The target is a DUF4166 domain-containing protein from Streptomycetaceae.

Target sequence, possibly a single domain of the protein: MRNKDIEDSKVVGRLAEALSSGALVRVHRSAIPGADRLDGFVVGTSAAWTLIALCSDVQLDGWAAVRTADVTKVGWRGGTDCLTVRALRRRGRWPARAPEPGLVLDGLADLAEGASRAFGLVSLHVERDAPDACWIGEVAAVRPKSLRLREVDTEARWYPQLSKFPFEDVTRVGFGGRYERTLLEFAGPYR

Starting nanobody (VHH), numbered sequentially along the chain: QVQLQQSGGGLVQAGGSLRLSCAASGRTYGTPAMGWFRQAPGKEREFVGGINGADGSTTYADSVRGRFTISRDDAKATVYLQMNSLKPEDTAVYYCATRLGTYSKKTGTSALIWGQGTQVTVSS

Structure prediction before any mutation:
Amino acid sequence: MRNKDIEDSKVVGRLAEALSSGALVRVHRSAIPGADRLDGFVVGTSAAWTLIALCSDVQLDGWAAVRTADVTKVGWRGGTDCLTVRALRRRGRWPARAPEPGLVLDGLADLAEGASRAFGLVSLHVERDAPDACWIGEVAAVRPKSLRLREVDTEARWYPQLSKFPFEDVTRVGFGGRYERTLLEFAGPYR
Amino acid sequence: QVQLQQSGGGLVQAGGSLRLSCAASGRTYGTPAMGWFRQAPGKEREFVGGINGADGSTTYADSVRGRFTISRDDAKATVYLQMNSLKPEDTAVYYCATRLGTYSKKTGTSALIWGQGTQVTVSS
């Protein structure tokens, strides 16, 4: 058994613990230079993708899905008794929940299409190439090895052309947050 | 990663014209906006003009409006700056830039990728 297999097994176990307990965690993907650490609650996991209800400034703010294989550490950030959890519990927002309807986490195509259908806009990240950037839009098509995204810009204007995102390049999918909801509110549906 | 290769430039008499080119290569995602900037010796880099990725609309700094025109050729992944009625005050190193993405949650804008710069010199 290689050391990597032991480390991967420990991470999978930590993700399962986070999911069952509702604990506040920080998810690390340290093999991707410059990738953000993600604070929040694990609300779903599969062999392929792990879904996190993001939390910042003592507030839930949408979800991020990251590749499970990219997770290198799950840090316990106060667990189930910290201020953030106590505040969310008082507000009726703890434990954090997966989106409804539930998303299929087995592959990027179903995940991204499902998130776009449920929330309108998704944020795609290609963090190995551009760790500080994302592209926001609706999933307009799925091809055998890529997604086609119809983007909105920061002024909530739709791009008429579709962008191509090879599946293998996408490291994170965001959706349902305040920024995505605001962009959709002002852009309206694509026509 | 995206790289920007600039070409064009040189020495020209006042009233003359030049066309600068900025060709993108490497992996690209999305439909990036492209911008032109310039920096004269001893001065800060200033915006010259840009082309919006979404609708192709252009904007220009007041100092070049009516004299400079930005266009693009999507098949060649190239953006052009046509500079007409050049003045000695237009002498600068000209840079093209693009954004890697549409948004960063931490900064509100994405990082810029810069071309290598092209000297434009306008003699009187």
């Amino acid at each position: 058994m290689r050391n990597k297999d032991i480390e991967d097994s420990k991470v999978v176990g930590r993700l399962a613990e986070a999911l069952s307990s509702g604990a506040l965690v920080r998810v690390h993907r340290s093999a991707i230079p410059g990738a953000d650490r993600l604070d929040g609650f694990v609300v779903g996991t599969s062999a392929a993708w792990t879904l996190i209800a993001l939390c910042s400034d003592v507030q839930l703010d949408g979800w991020a899905a990251v590749r499970t294989a990219d997770v290198t550490k799950v840090g316990w950030r106060g667990g189930t008794d910290c201020l953030t959890v106590r505040a969310l519990r008082r507000r009726g927002r703890w434990p954090a929940r997966a989106p409804e309807p539930g998303l299929v986490l087995d592959g990027l195509a179903d995940l991204a299409e499902g998130a776009s259908r449920a929330f309108g806009l998704v944020s795609l990240h290609v963090e190995r190439d551009a760790p500080d950037a994302c592209w926001i839009g609706e999933v307009a098509a799925v091809r055998p090895k890529s997604l086609r995204l119809r983007e909105v810009d920061t002024e909530a204007r739709w791009y008429p052309q579709l962008s191509k995102f090879p599946f293998e390049d996408v490291t994170r999918v965001g959706f349902g947050g305040r920024y995505e909801r605001t962009l959709l509110e002002f852009a309206g549906p694509y026509r | 990663q995206v790289q920007l290769q600039q070409s064009g430039g040189g020495l020209v008499q006042a009233g003359g014209s030049l066309r600068l080119s900025c060709a993108a290569s490497g992996r690209t995602y999305g439909t990036p906006a492209m911008g032109w900037f310039r920096q004269a010796p001893g001065k800060e880099r200033e915006f010259v003009g840009g082309i919006n990725g979404a609708d192709g609309s252009t904007t220009y700094a007041d100092s070049v409006r009516g004299r400079f025109t930005i266009s693009r050729d999507d098949a060649k992944a190239t953006v052009y700056l046509q500079m007409n009625s050049l003045k000695p005050e237009d002498t600068a190193v000209y840079y093209c830039a693009t954004r890697l993405g549409t948004y960063s949650k931490k900064t509100g804008t994405s990082a810029l990728i810069w071309g290598q710069g092209t000297q434009v010199t306008v003699s009187s």

All structures here are computed rather than measured, so every effect on binding should be read as a prediction.

## Design 1: R27L/K106Y

R27L in CDR1 and K106Y in CDR3 together leave the score essentially unchanged. Each trades a positive charge for a more hydrophobic side chain, but neither this variant nor its parent can be placed reliably on the target, so contacts cannot be compared. The starting nanobody remains the current lead.

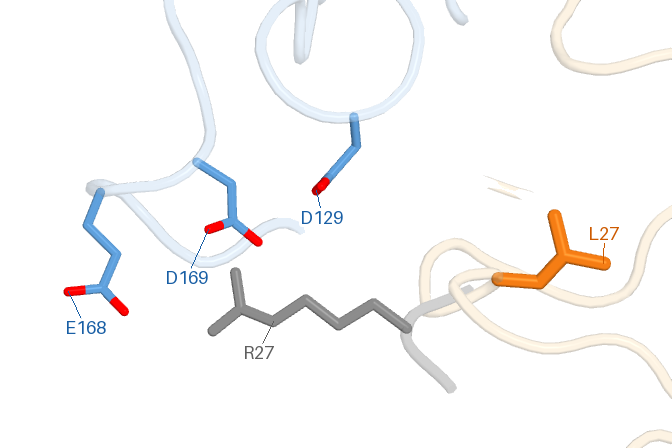
R27L near target D129, E168 and D169, with the old side chain in gray, the new one in orange and target residues in blue. Dashes in these pictures mark polar contacts in a single prediction; the description keeps to bonds found in a majority of the models.

## Design 2: S104Y

The CDR3 edit S104Y is computed to be favorable. A credible binding pose now emerges, with the tyrosine lying against target A133, a strand residue. The ring probably offers the alanine methyl group a surface that serine cannot. This design becomes the current lead.

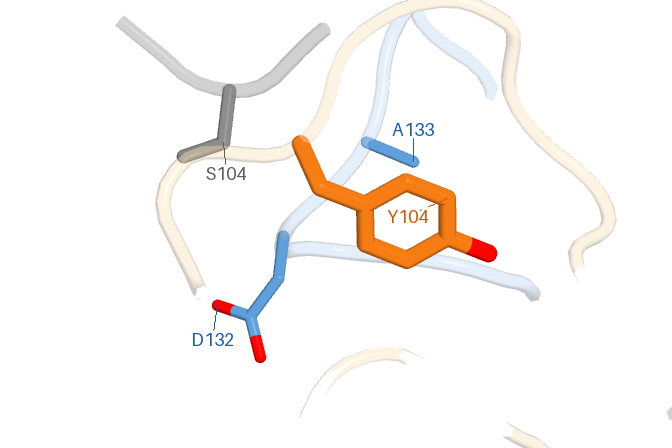
S104Y beside target D132 and A133.

## Design 3: R27L/T28V

With R27L/T28V in CDR1, the nanobody is less likely to bind, by the model. In the current lead, binder R27 forms a salt bridge with target D169, on a helix, while binder T28 only grazes target K164. The variant has no dependable pose. Loss of the charge pair is a plausible cause, although the valine may contribute. Neither edit is kept.

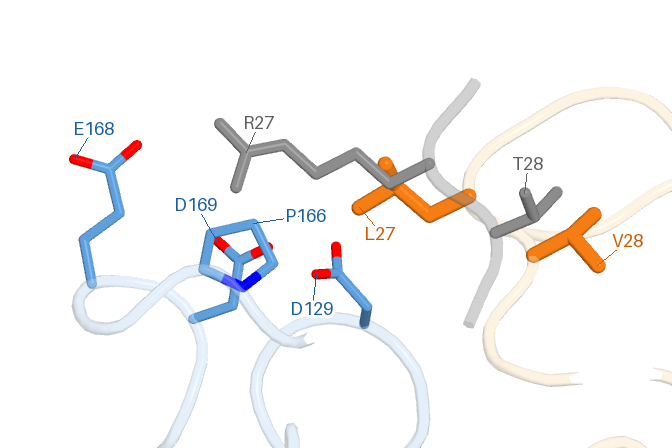
R27L/T28V near target D129, P166, E168 and D169.

## Design 4: T31A/Y104S

T31A in CDR1, combined with the CDR3 reversion Y104S, is inferior by the score. Binder T31 hydrogen-bonds to target Q161; alanine lacks the hydroxyl and instead bonds through its backbone to target E151. Serine at 104 merely brushes target D132 and A133, giving up the ring contact. Either loss could matter, and design 2 remains the current lead.

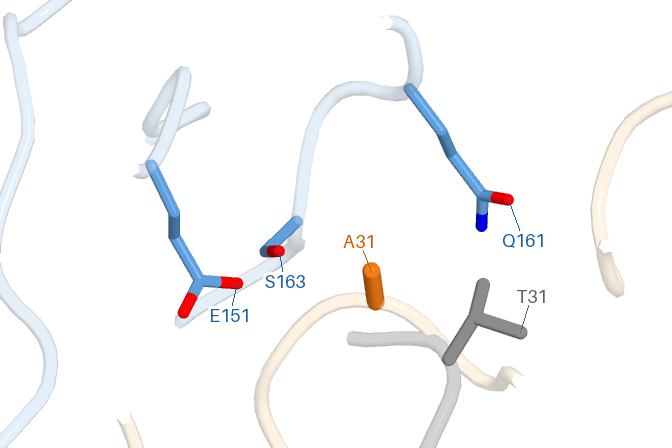
T31A among target E151, Q161 and S163.

## Design 5: A33D/L100W/Y104D

A33D in CDR1, with L100W/Y104D in CDR3, is superior by the score. Binder L100 rests on target W135 and makes a backbone hydrogen bond to it; the larger tryptophan covers both W135 and A130 in the adjoining target loop. Binder D33 makes faint contact with target Y159, where alanine had no consistent partner. Binder D104 sits against target D132, a pairing of like charges that is unlikely to help.

Elsewhere, binder Y29 gains contact with target D129, and target E151 gains a backbone hydrogen bond from binder T31 and a salt bridge with binder R99. The broader aromatic surface is an attractive explanation, but no edit is isolated. All three pass into the current lead.

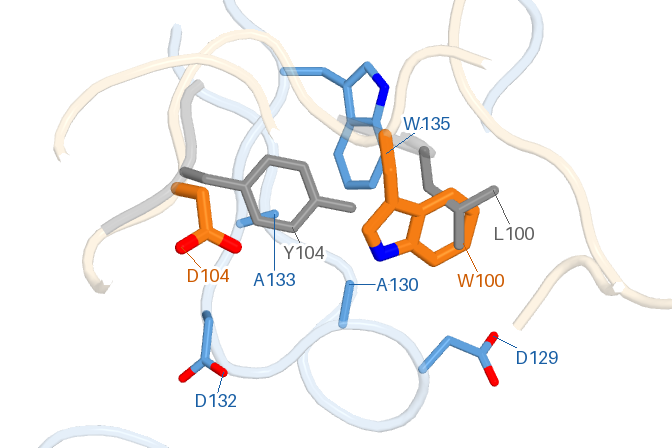
L100W/Y104D with target D129, A130, D132, A133 and W135.

## Design 6: Y29L/W100L

Y29L in CDR1 and W100L in CDR3 are computed to be strongly unfavorable together. Binder Y29 nestles among target V126, D129, W135, F165 and D169 and hydrogen-bonds to both aspartates, so its ring and polar tip suit this mixed surface. Binder W100 also leans on target W135. With leucine at both positions the pose becomes uncertain, suggesting that at least one ring anchors the complex. The pair is discarded.

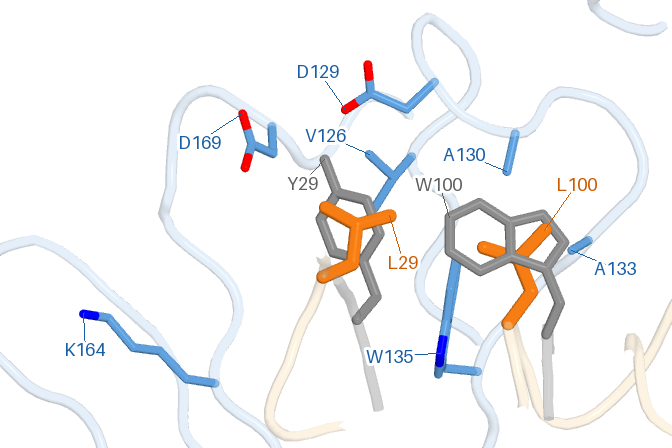
Y29L/W100L with target V126, D129, A130, A133, W135, K164 and D169.

## Design 7: G30T/D55R

The model rates G30T in CDR1 plus D55R in CDR2 as less likely to bind. Binder G30 lightly contacts target W135, E151, S163 and F165, and threonine adds hydrogen bonds to E151 and S163. However, neighboring binder Y29 loses its packing against target D129 and D169 and its hydrogen bond to D169, while gaining a main-chain bond with target K164. The added bulk may displace the tyrosine. Binder position 55 has no persistent partner with either charge. Design 5 stays the current lead.

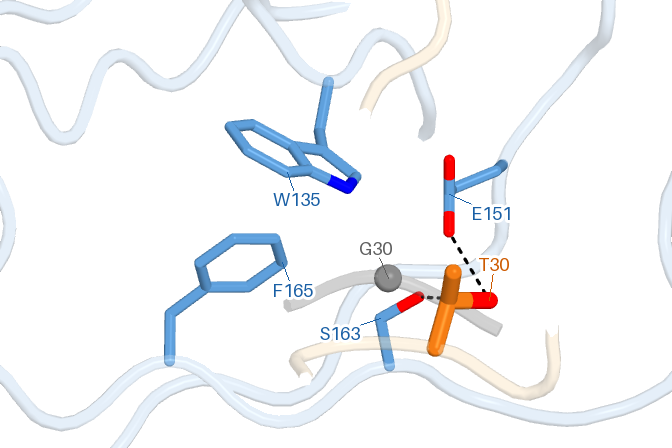
G30T among target W135, E151, S163 and F165.

## Design 8: D104S

By the score, D104S in CDR3 is neutral. Serine removes the like-charge pairing with target D132 but only skims D132 and A133. Relief of repulsion may be offset by lost packing, or both effects may be small. The edit is not adopted here.

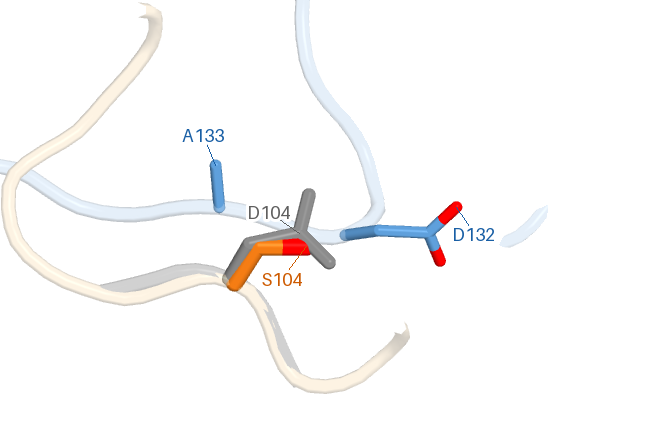
D104S beside target D132 and A133.

## Design 9: Y29L/D104Y

Y29L in CDR1 with D104Y in CDR3 is far inferior by the score. Leucine at 29 still touches target W135 and F165 but loses V126 and the hydrogen bonds to D129 and D169. Tyrosine at 104 spreads across target D36, H125, D132 and A133, hydrogen-bonding to D36 and, through the main chain, to D132. Meanwhile, binder K106 loses its packing and salt bridge with target D132, and binder R27 gains a salt bridge with target D129.

Y29L is shared with design 6, which points to the missing CDR1 tyrosine, although crowding in CDR3 cannot be excluded. The current lead is unchanged.

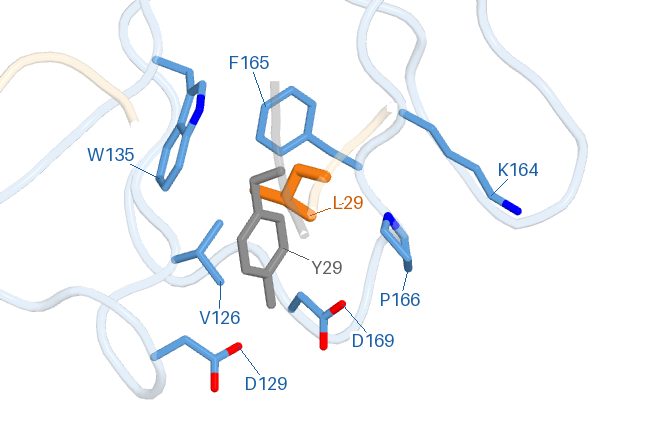
Y29L with target V126, D129, W135, K164, F165, P166 and D169.

## Design 10: D104S/S110T

The CDR3 pair D104S/S110T makes the nanobody more likely to bind, by the model. Serine again removes the negative charge beside target D132, and threonine at 110, like the serine before it, only grazes target T154. Binder W100 extends onto target D129, while binder R99 loses a hydrogen bond to target Y159 and binder Y103 loses packing against target C134.

Since D104S alone is neutral, S110T appears to make the difference in this background, though its contacts do not show why. Both edits enter the current lead.

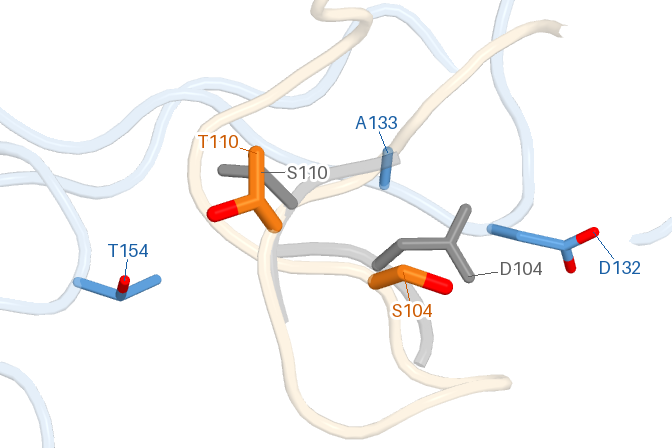
D104S/S110T with target D132, A133 and T154.

## Design 11: W100F/G101I/S104E

Binding is much less likely, by the model, after W100F/G101I/S104E in CDR3. No reliable pose remains, so the cause can only be inferred. Phenylalanine shrinks the ring that spans target D129, A130 and W135. Isoleucine adds bulk where glycine lies close to the target strand at A133, C134 and W135, and glutamate restores a negative charge near target D132. None of the edits is retained.

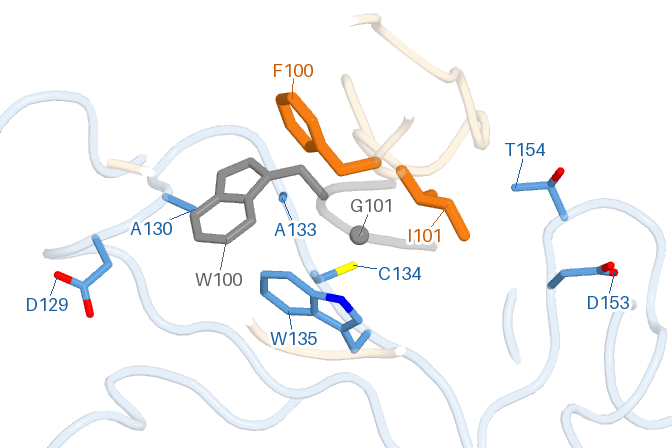
G101I/W100F with target D129, A130, A133, C134, W135, D153 and T154.

## Design 12: W100V/T102Y

W100V/T102Y in CDR3 is computed to be highly unfavorable. Valine gives up the tryptophan's contacts and scarcely reaches target A133. Binder T102 fits closely against target W135, I136 and D153, pairs its main chain with C134 and hydrogen-bonds to the backbones of I136 and V152. Tyrosine, probably too large for that site, makes only glancing contacts.

Binder S104 gains a hydrogen bond to the backbone of target D132, but binder K105 loses its main-chain bond there, binder K106 loses its packing, and binder T31 loses a hydrogen bond to target E151. Design 10 remains the current lead.

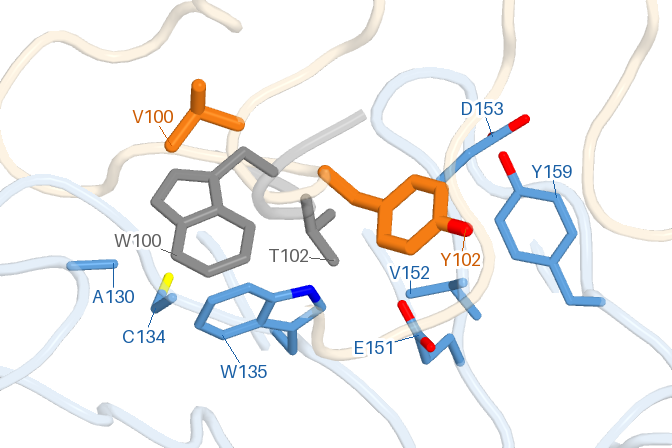
T102Y/W100V with target A130, C134, W135, E151, V152, D153 and Y159.

## Design 13: R99K/K105L/T110V

The score ranks the CDR3 edits R99K/K105L/T110V as inferior. Lysine at 99 preserves the salt bridge with target E151 and exchanges packing for a hydrogen bond at target Y159. Valine at 110 stays marginal to target T154. Leucine at 105 keeps its packing and main-chain bond with target D132 but forfeits the lysine's salt bridges to D36 and D132 and its hydrogen bond to the G34 backbone. Binder T102 also loses its bond to target V152.

Removing a positive charge from between these acidic loops is the likeliest cause, though it is not tested alone. The edits are dropped.

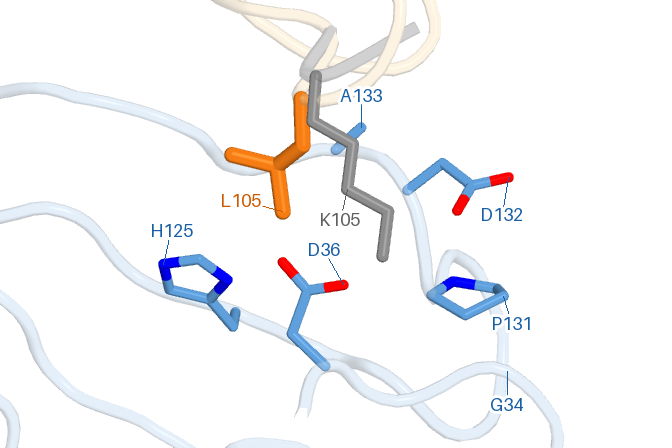
K105L with target G34, D36, H125, P131, D132 and A133.

## Design 14: T31I/Y103W

T31I in CDR1 with Y103W in CDR3 is computed to be favorable. Isoleucine gives up the threonine's side-chain hydrogen bond to target E151 but keeps the backbone bond, and its packing extends from target Y159 to Q161. Tryptophan at 103 preserves the main-chain pairing with target C134 and the contact with helical Y179, and also lies against C134. Each edit plausibly buries more surface, but their shares are unknown. This design becomes the current lead.

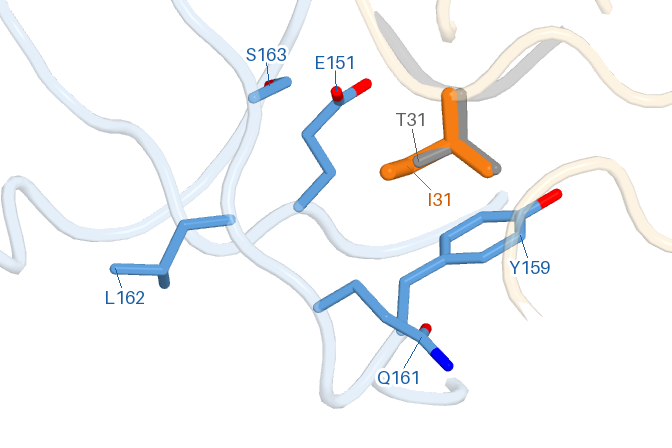
T31I among target E151, Y159, Q161, L162 and S163.

## Design 15: W100A/S104Y

Relative to the current lead, W100A/S104Y in CDR3 is inferior by the score. Alanine vacates the surface across target D129, A130 and W135, keeping only slight contact with A133 and W135. Tyrosine at 104 makes the same broad contacts around target D36 and D132 as in design 9, and binder Q1, T102 and W103 gain contacts with target D129, T154 and D132, respectively.

However, binder Y29 loses its hydrogen bond to target D129, and binder T102 loses its hold on target W135 and I136. The tyrosine seems unable to compensate for the missing tryptophan, and neither edit is kept.

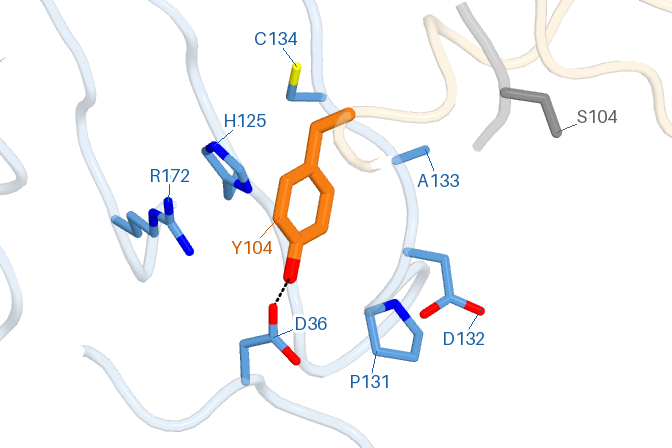
S104Y with target D36, H125, P131, D132, A133, C134 and R172, shown with the old binder overlaid on the new pose.

## Final design

Design 14 is the best overall, far superior to the start by the score and with a confidently predicted interface. It carries T31I/A33D/L100W/Y103W/S110T, with position 104 returned to serine.

Final sequence: QVQLQQSGGGLVQAGGSLRLSCAASGRTYGIPDMGWFRQAPGKEREFVGGINGADGSTTYADSVRGRFTISRDDAKATVYLQMNSLKPEDTAVYYCATRWGTWSKKTGTTALIWGQGTQVTVSS

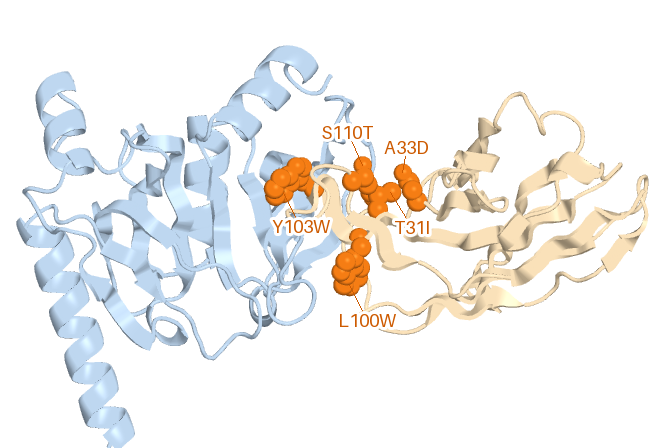
The final complex, with the target in pale blue, the binder in pale orange and side chains that differ from the start as orange spheres.

The predictions favor aromatic side chains around target W135: a tyrosine at binder 29, whose hydroxyl can reach target D129 and D169, and a tryptophan at binder 100. They also favor a compact threonine at 102 and a large ring at 103, both pairing their main chain with target C134. Around this center, binder R27, R99 and K105 supply positive charges to target D169, E151 and D36/D132, respectively, while binder I31 and D33 engage target Y159.

At binder 104, tyrosine helps in the starting background, but serine suffices in the final one, alongside threonine at 110. The changes to avoid, each inferred from combined edits, are smaller side chains at 29 or 100, added bulk at 30, 101 or 102, and loss of the positive charge at 27 or 105.